Scientist: The target is a bacterial lipoyl-binding domain-containing protein: MKMSIKMPRVGDTVDEVYLIMWKVAVGDVISVGSMIMEVETDKATVEVPSPVAGTVMELLYREGDEIKTGTAIVICESN

The starting design is a 72-residue minibinder: QNVVVELYFPDYDFYVELEFDENDINVLGFLRRIRRSHPRLRRVIRRIMRRIRRRRRRRRRRRRRRRRRRRR

Folding the sequences together gives this model.
């Protein structure tokens, strides 16, 4: 089964963020609550947890990219 | 035939899009794992699983009827 994780809204008026770094890599096994990335808004740095468990198959952004809320960020697979 | 479902995970304020083959033997186990990890999604997941089971039952009945027309 394929899971496409969407970028959450990290603040009420925040529509996009900057990707500081990935905390996971392709091939990693993640659990619910695993931190997957660190992002920066104009007000704060925020760590983003995974809502699902699985194996990371694809990271859809590169460090330094702007990410809009609601776009796909990670593709995972489950057993 | 792939099914696409978007789920909102309220404990995380996240949207996740799930894509699966409805006929995959592992799909119900996968959905049960999500339900177990996310109790607030219990009703939505149960509804999806019930629909899958119902569609599988209908397919099995149609196949049996086509194979078993009449005994003669």
């Amino acid at each position: 089964m394929k899971m496409s994780i969407k970028m959450p809204r990290v603040g009420d008026t925040v529509d996009e963020v900057y990707l500081i770094m990935w905390k996971v890599a392709v091939g990693d096994v993640i659990s619910v609550g695993s931190m997957i990335m660190e992002v920066e808004t104009d007000k704060a740095t925020v760590e983003v947890p995974s809502p699902v468990a699985g194996t990371v198959m694809e990271l859809l952004y590169r460090e330094g990219d702007e990410i809009k809320t609601g776009t796909a960020i990670v593709i995972c697979e489950s057993n | 035939q792939n099914v696409v479902v978007e789920l909102y995970f309220p404990d995380y304020d996240f949207y996740v899009e799930l894509e699966f083959d409805e006929n995959d033997i592992n799909v119900l186990g996968f959905l049960r794992r999500i339900r177990r990890s996310h109790p607030r999604l219990r009703r939505v997941i149960r509804r999806i699983m019930r629909r899958i089971r119902r569609r599988r039952r209908r397919r099995r009945r149609r196949r049996r009827r086509r194979r078993r027309r009449r005994r003669r």

Where do they meet?

Colleague: The binder's second strand pairs with the target's first through backbone hydrogen bonds to K2, S4 and K6. Binder side chains cover the neighboring target surface, including M1, M3, I5, P51 and V52. Every structure and outcome here is computed, with no experimental check.

Scientist: The first round is D24E/V27G. Binder loop residue D24 and helix residue V27 both graze target M1. Does this weaken or strengthen predicted binding?

Colleague: It weakens it greatly, leaving no reliable placement on the target. Glycine may destabilize the helix, though the two mutations aren't separated.

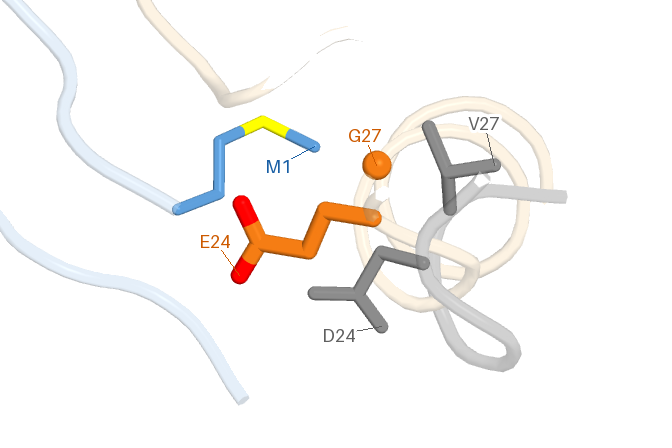
D24E/V27G beside target M1, with old side chains gray, new ones orange and target residues blue. The close-ups each come from a single predicted structure, whose polar contacts are dashed; the text goes by what most predictions agree on, which may be fewer bonds.

Scientist: In the binder's strands, E6 brushes target K6, while V16 rests against target I5, P51 and V52. What is the impact of E6W/V16L?

Colleague: Predicted binding strength drops sharply, and the complex becomes uncertain. Leucine may fit the valine's space poorly, or the bulky tryptophan may interfere.

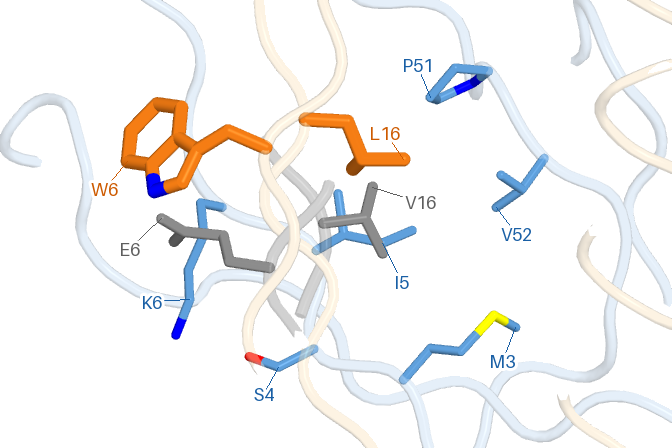
E6W/V16L near target I5, K6, P51 and V52.

Scientist: Binder E17 makes a backbone hydrogen bond with target S4, and E6 lies near target K6. Good or bad for binding: E6K/E17Q?

Colleague: Bad, by prediction, with no dependable binding arrangement. Removing two negative charges and adding a positive one probably suits the target's lysine poorly.

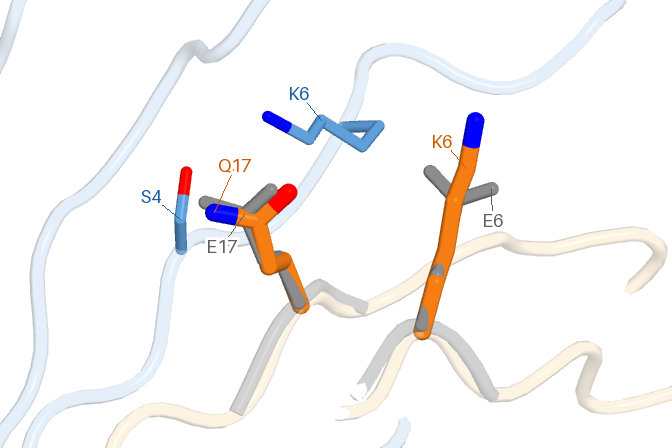
E6K/E17Q near target S4 and K6.

Scientist: Could E6Q/E17Q, at those same positions, weaken the interaction?

Colleague: Yes, it is predicted to, and the placement is again uncertain. With no lysine added this time, losing one or both acids looks sufficient.

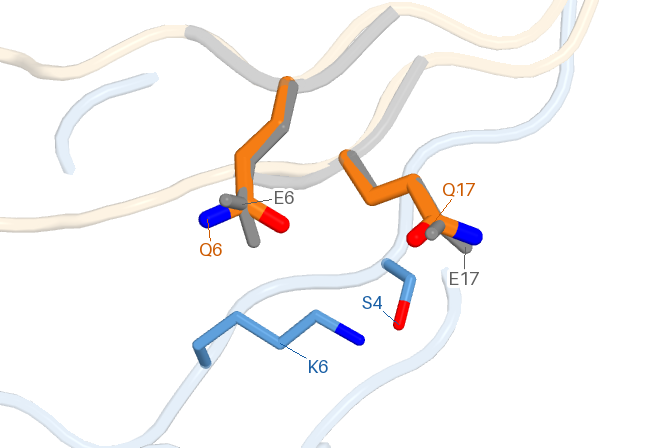
E6Q/E17Q near target S4 and K6.

Scientist: On the binder's pairing strand, F14 touches target I5, K6, P8, V48, P49 and P51. Tell me whether F14L affects binding.

Colleague: It seems to: predicted binding improves greatly, making this the running best. Leucine keeps only target I5, P8 and P51. Binder E6 gains a salt bridge to target K6, L18 reaches target M1, and H38 settles against target P51, while Y12 and V16 lose some contact. The ring may have been too bulky for the strands to sit well together.

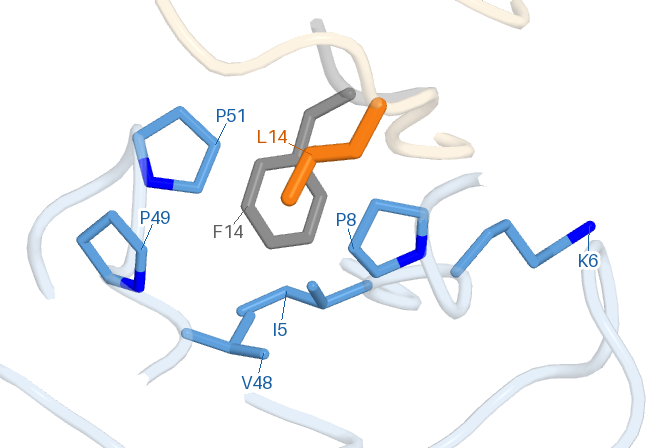
F14L among target I5, K6, P8, V48, P49 and P51.

Scientist: Binder F9, on the first strand, covers target P51 and V52, and E17 pairs with target S4. Claim: F9Y/E17F and the running best bind about equally. True or false?

Colleague: False; the variant is predicted to bind far worse, with no clear docking. Tyrosine's hydroxyl may not suit that nonpolar patch, but an acid is lost too.

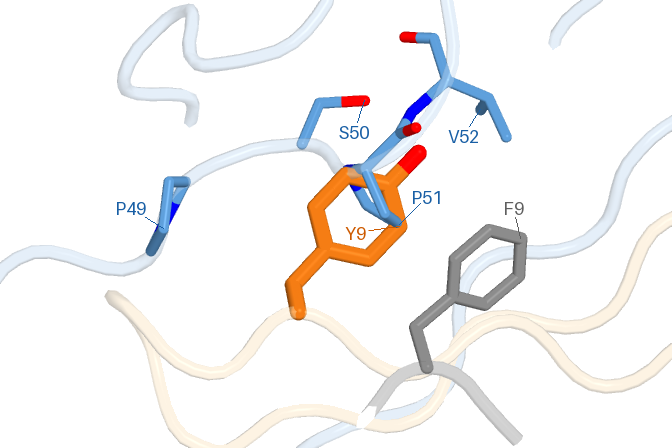
F9Y overlaid on the earlier design's pose, near target P49, S50, P51 and V52.

Scientist: Binder S37, ending the first helix, skims target V32. Loop residue H38 touches target P51 and hydrogen-bonds to its backbone. Does S37Y/H38L weaken or strengthen binding?

Colleague: It weakens it greatly in the prediction. Y37 leans on target V32, but leucine cannot make the histidine's hydrogen bond. The binder shifts, F9 leaves target V52, and the E6 salt bridge breaks.

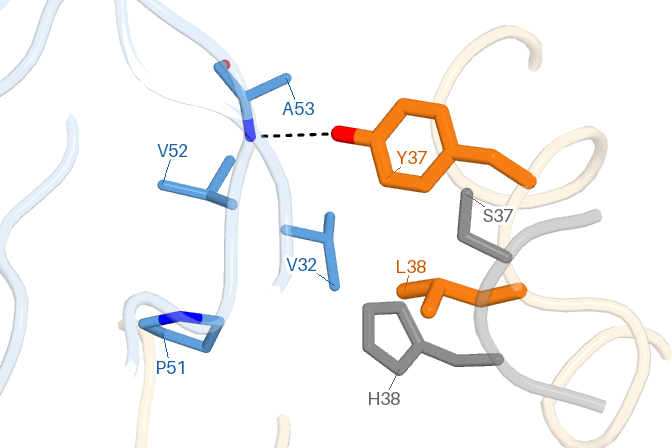
S37Y/H38L near target V32, P51, V52 and A53.

Scientist: What is the impact of S37E/H38W at that same pair?

Colleague: Predicted binding strength decreases. E37 only grazes target V32, and W38 lies against that valine instead of bonding to target P51. The binder shifts similarly and loses the same salt bridge. H38 may hold it in position, though S37 changes in both rounds.

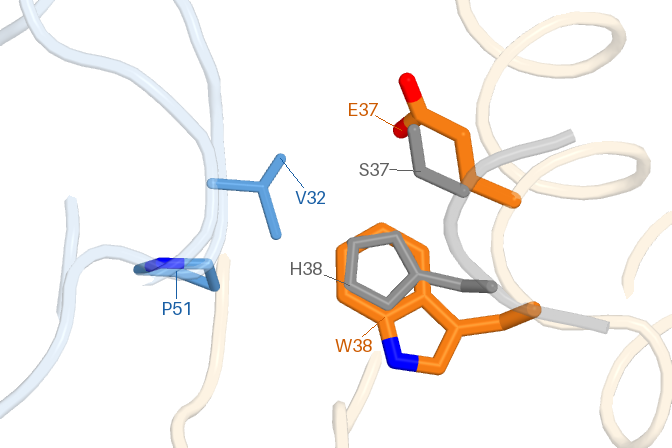
S37E/H38W near target V32 and P51.

Scientist: Good or bad for binding: F9W, replacing the binder ring over target P51 and V52?

Colleague: Very bad, as modelled, and no trustworthy complex emerges. This mutation stands alone, suggesting that the spot suits phenylalanine's shape better than a larger ring.

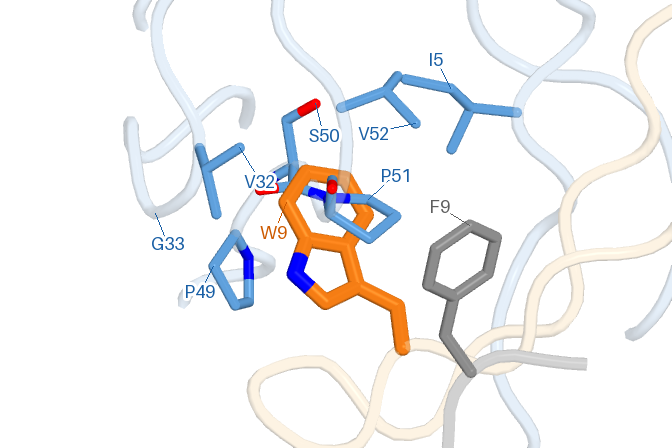
F9W overlaid on the earlier design's pose, near target I5, V32, P51 and V52.

Scientist: Binder L18, on the pairing strand, touches target M1 and M3, while F9 covers target P51 and V52. Could F9I/L18Q weaken the interaction?

Colleague: Yes, a large loss is predicted, with the placement unresolved. Isoleucine lacks the flat ring, and glutamine brings a polar group to the methionines. Either could be responsible.

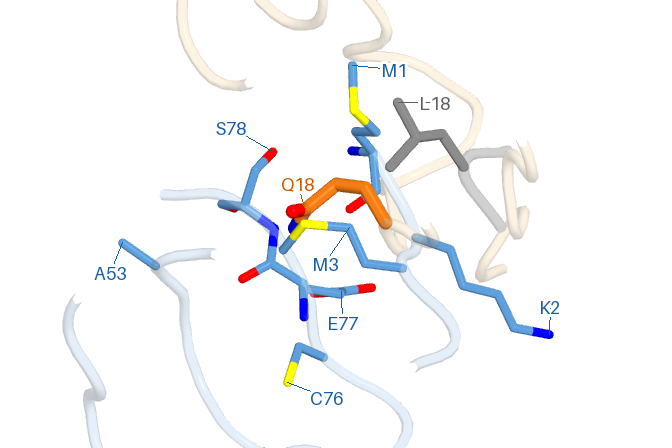
L18Q overlaid on the earlier design's pose, near target M1, K2, M3 and S78.

Scientist: Binder L14 touches target I5, P8 and P51. Binder I52, in the second helix, has no lasting target contact. Does L14T/I52V affect binding?

Colleague: It seems to: predicted binding improves, and both mutations enter the running best. T14 touches only target P51, and the new valine stays off the interface. Binder Y12 regains target V32 and G33, and V16 regains target V52, while L18 loses target M1. A small, strand-favoring threonine may let its neighbors settle, but its contribution isn't isolated.

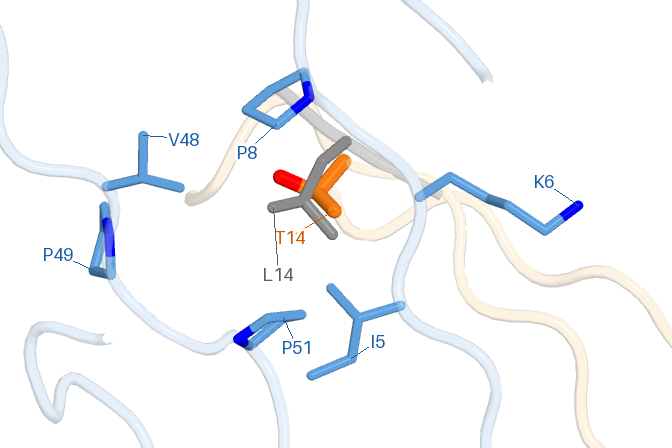
L14T among target I5, K6, P8, V48, P49 and P51.

Scientist: Binder Y15 lies along target K6 and pairs with its backbone. N26, in the first helix, now touches the target's terminal N79. True or false: Y15W/N26S binds about as well as the running best?

Colleague: False; it is predicted to bind worse. W15 keeps both interactions, but S26 only skims target M1 and N79, and binder R33 loses a hydrogen bond to the N79 backbone. That points tentatively to a looser hold on the target's end.

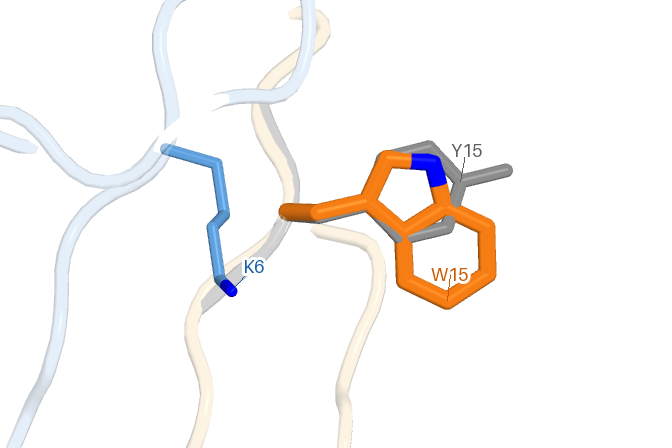
Y15W beside target K6.

Scientist: Binder E17 pairs with target S4, and V27 rests on target M1. Does E17R/V27I weaken or strengthen binding?

Colleague: Predicted binding weakens greatly. Both new residues keep those contacts, but binder N26 and R33 let go of target N79. Arginine may be repelled by target K6, or isoleucine may nudge the helix.

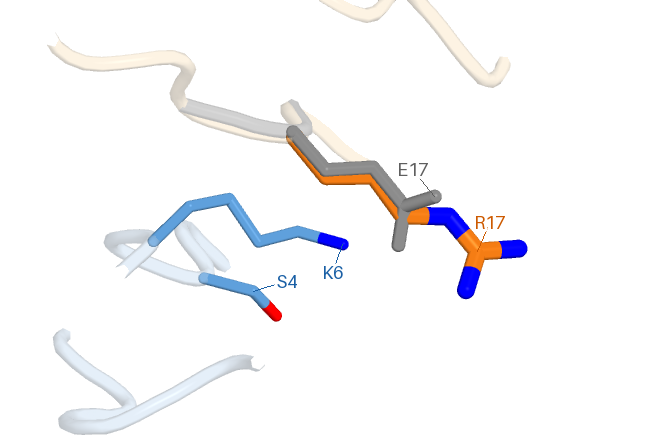
E17R near target S4 and K6.

Scientist: Binder strand residue D13 lightly touches target P8 and R9, and N26 meets target N79. What is the impact of D13T/N26Q?

Colleague: Predicted binding strength falls steeply, with no convincing placement. Losing an acid near the target's arginine could matter, as could lengthening the side chain at 26.

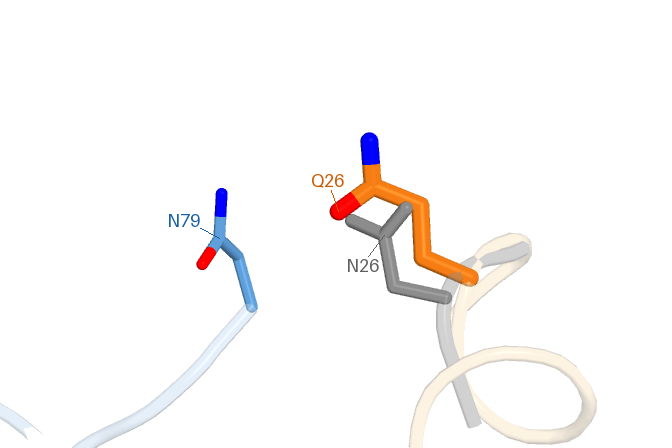
N26Q overlaid on the earlier design's pose, beside target N79.

Scientist: Binder E6 forms the salt bridge with target K6, and N26 touches target N79. Good or bad: E6Y/N26G?

Colleague: Bad for predicted binding. Y6 lies against the lysine, whose salt bridge passes to binder E17. G26 loses target N79 and just brushes target M1. The replacement bridge apparently doesn't make up for the losses.

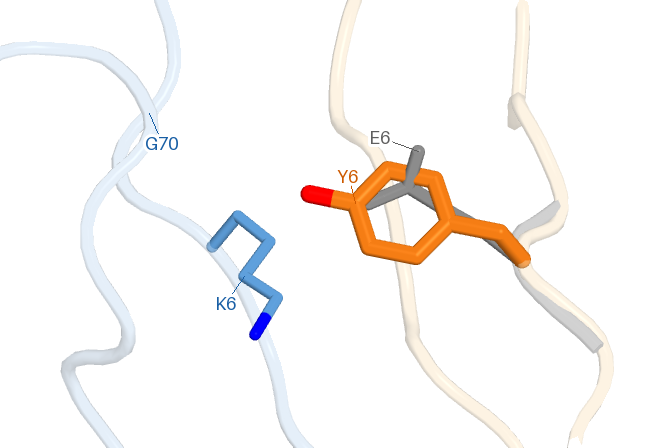
E6Y near target K6 and G70.

Scientist: Could N26S alone, changing the binder's contact with target N79, weaken the interaction?

Colleague: Yes, the prediction is weaker. Serine holds no persistent target contact, so asparagine's size and amide seem useful here. This could also explain the Y15W/N26S result without implicating the tryptophan.

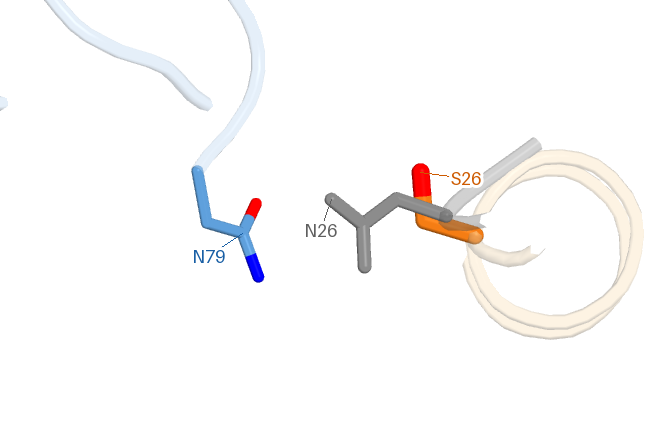
N26S beside target N79.

Scientist: Neither binder E22, in a loop, nor binder I48, in the second helix, consistently touches the target. Does E22P/I48L affect binding?

Colleague: It seems to: predicted binding improves, and the pair joins the running best. Neither new residue touches the target steadily, so contacts don't explain it. Proline might stiffen the loop, or leucine stabilize the helix.

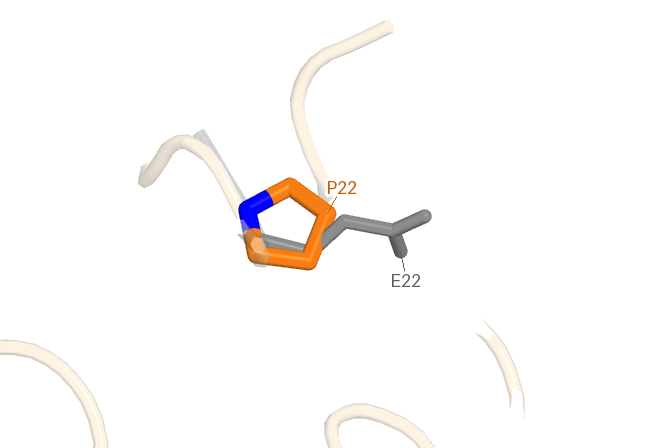
E22P, with no target residue close enough to draw.

Scientist: Binder Y15 pairs with and lies along target K6, while V16 sits among target M3, I5, P51 and V52. Claim: Y15Q/V16N binds about as well as the running best.

Colleague: False; it is predicted to bind far worse. Q15 keeps the interactions with target K6. N16 hydrogen-bonds to the backbone of target S4 and I5, and binder T14 to that of target K6. However, N16 loses target M3, P51 and V52, and the added bonds probably cannot repay that nonpolar contact.

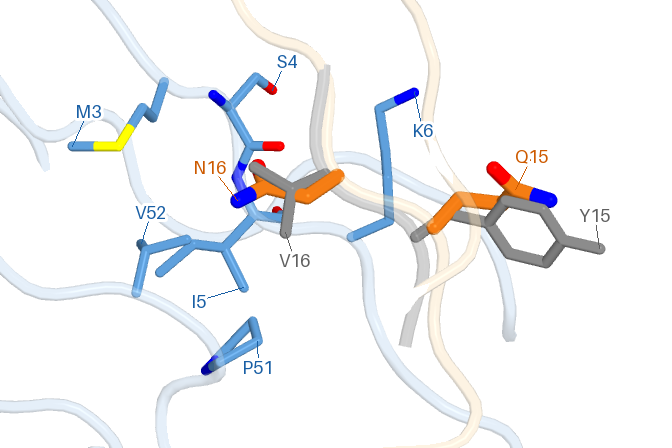
Y15Q/V16N near target M3, S4, I5, K6, P51 and V52.

Scientist: With binder V16 in that same cluster and L18 against target M3, does V16L/L18I weaken or strengthen binding?

Colleague: It weakens it greatly in the prediction. I18 keeps target M3, and L16 keeps target M3, I5 and V52, but loses P51. The E6 salt bridge also goes. Both side chains remain hydrophobic, so shape is the likely problem.

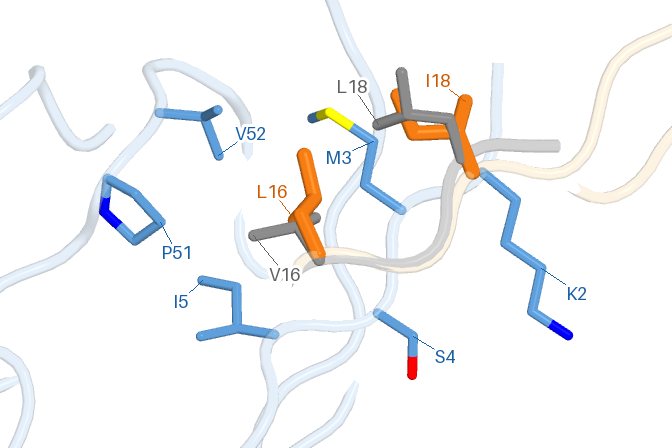
V16L/L18I near target K2, M3, S4, I5, P51 and V52.

Scientist: Which design is best overall?

Colleague: The one carrying F14T/E22P/I48L/I52V relative to the start: QNVVVELYFPDYDTYVELEFDPNDINVLGFLRRIRRSHPRLRRVIRRLMRRVRRRRRRRRRRRRRRRRRRRR

It is predicted to bind far better than the starting design, with a confidently modelled interface.

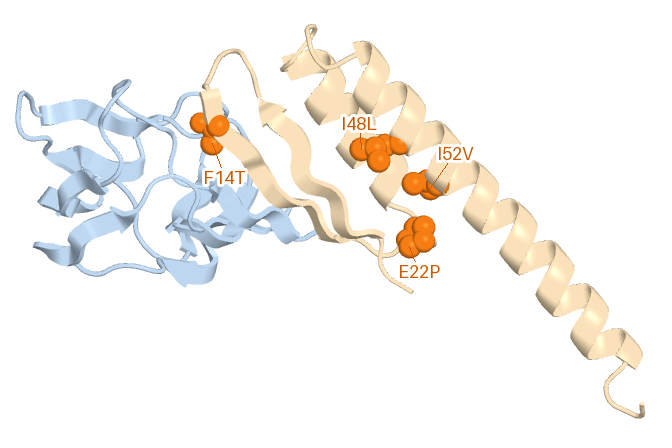
The whole final complex, with the target pale blue, the binder pale orange and side chains that differ from the start as orange spheres.

Scientist: What does this target want from a binder?

Colleague: The predictions favor a strand that pairs binder positions 15, 17 and 19 with target K6, S4 and K2, supported by closely fitted nonpolar side chains. Valine at 16 meets target M3, I5, P51 and V52, phenylalanine at 9 covers target P51 and V52, and Y12 spans target V32, G33 and P49 to P51. Binder L18, F20, V27 and F30 cover the target's M1 and M3. Position 14 does better with leucine or threonine than with phenylalanine, despite touching less.

Among polar binder residues, they favor acids at 6 and 17 near target K6, histidine at 38 for the target's P51 backbone, and asparagine at 26, although its contact with target N79 isn't evident in the final model.

They disfavor replacing F9, putting a longer or polar side chain at 16, removing those acids, and placing large hydrophobic residues at 38. Apart from F9W, those warnings come from paired mutations, so the blame on any single position remains an inference.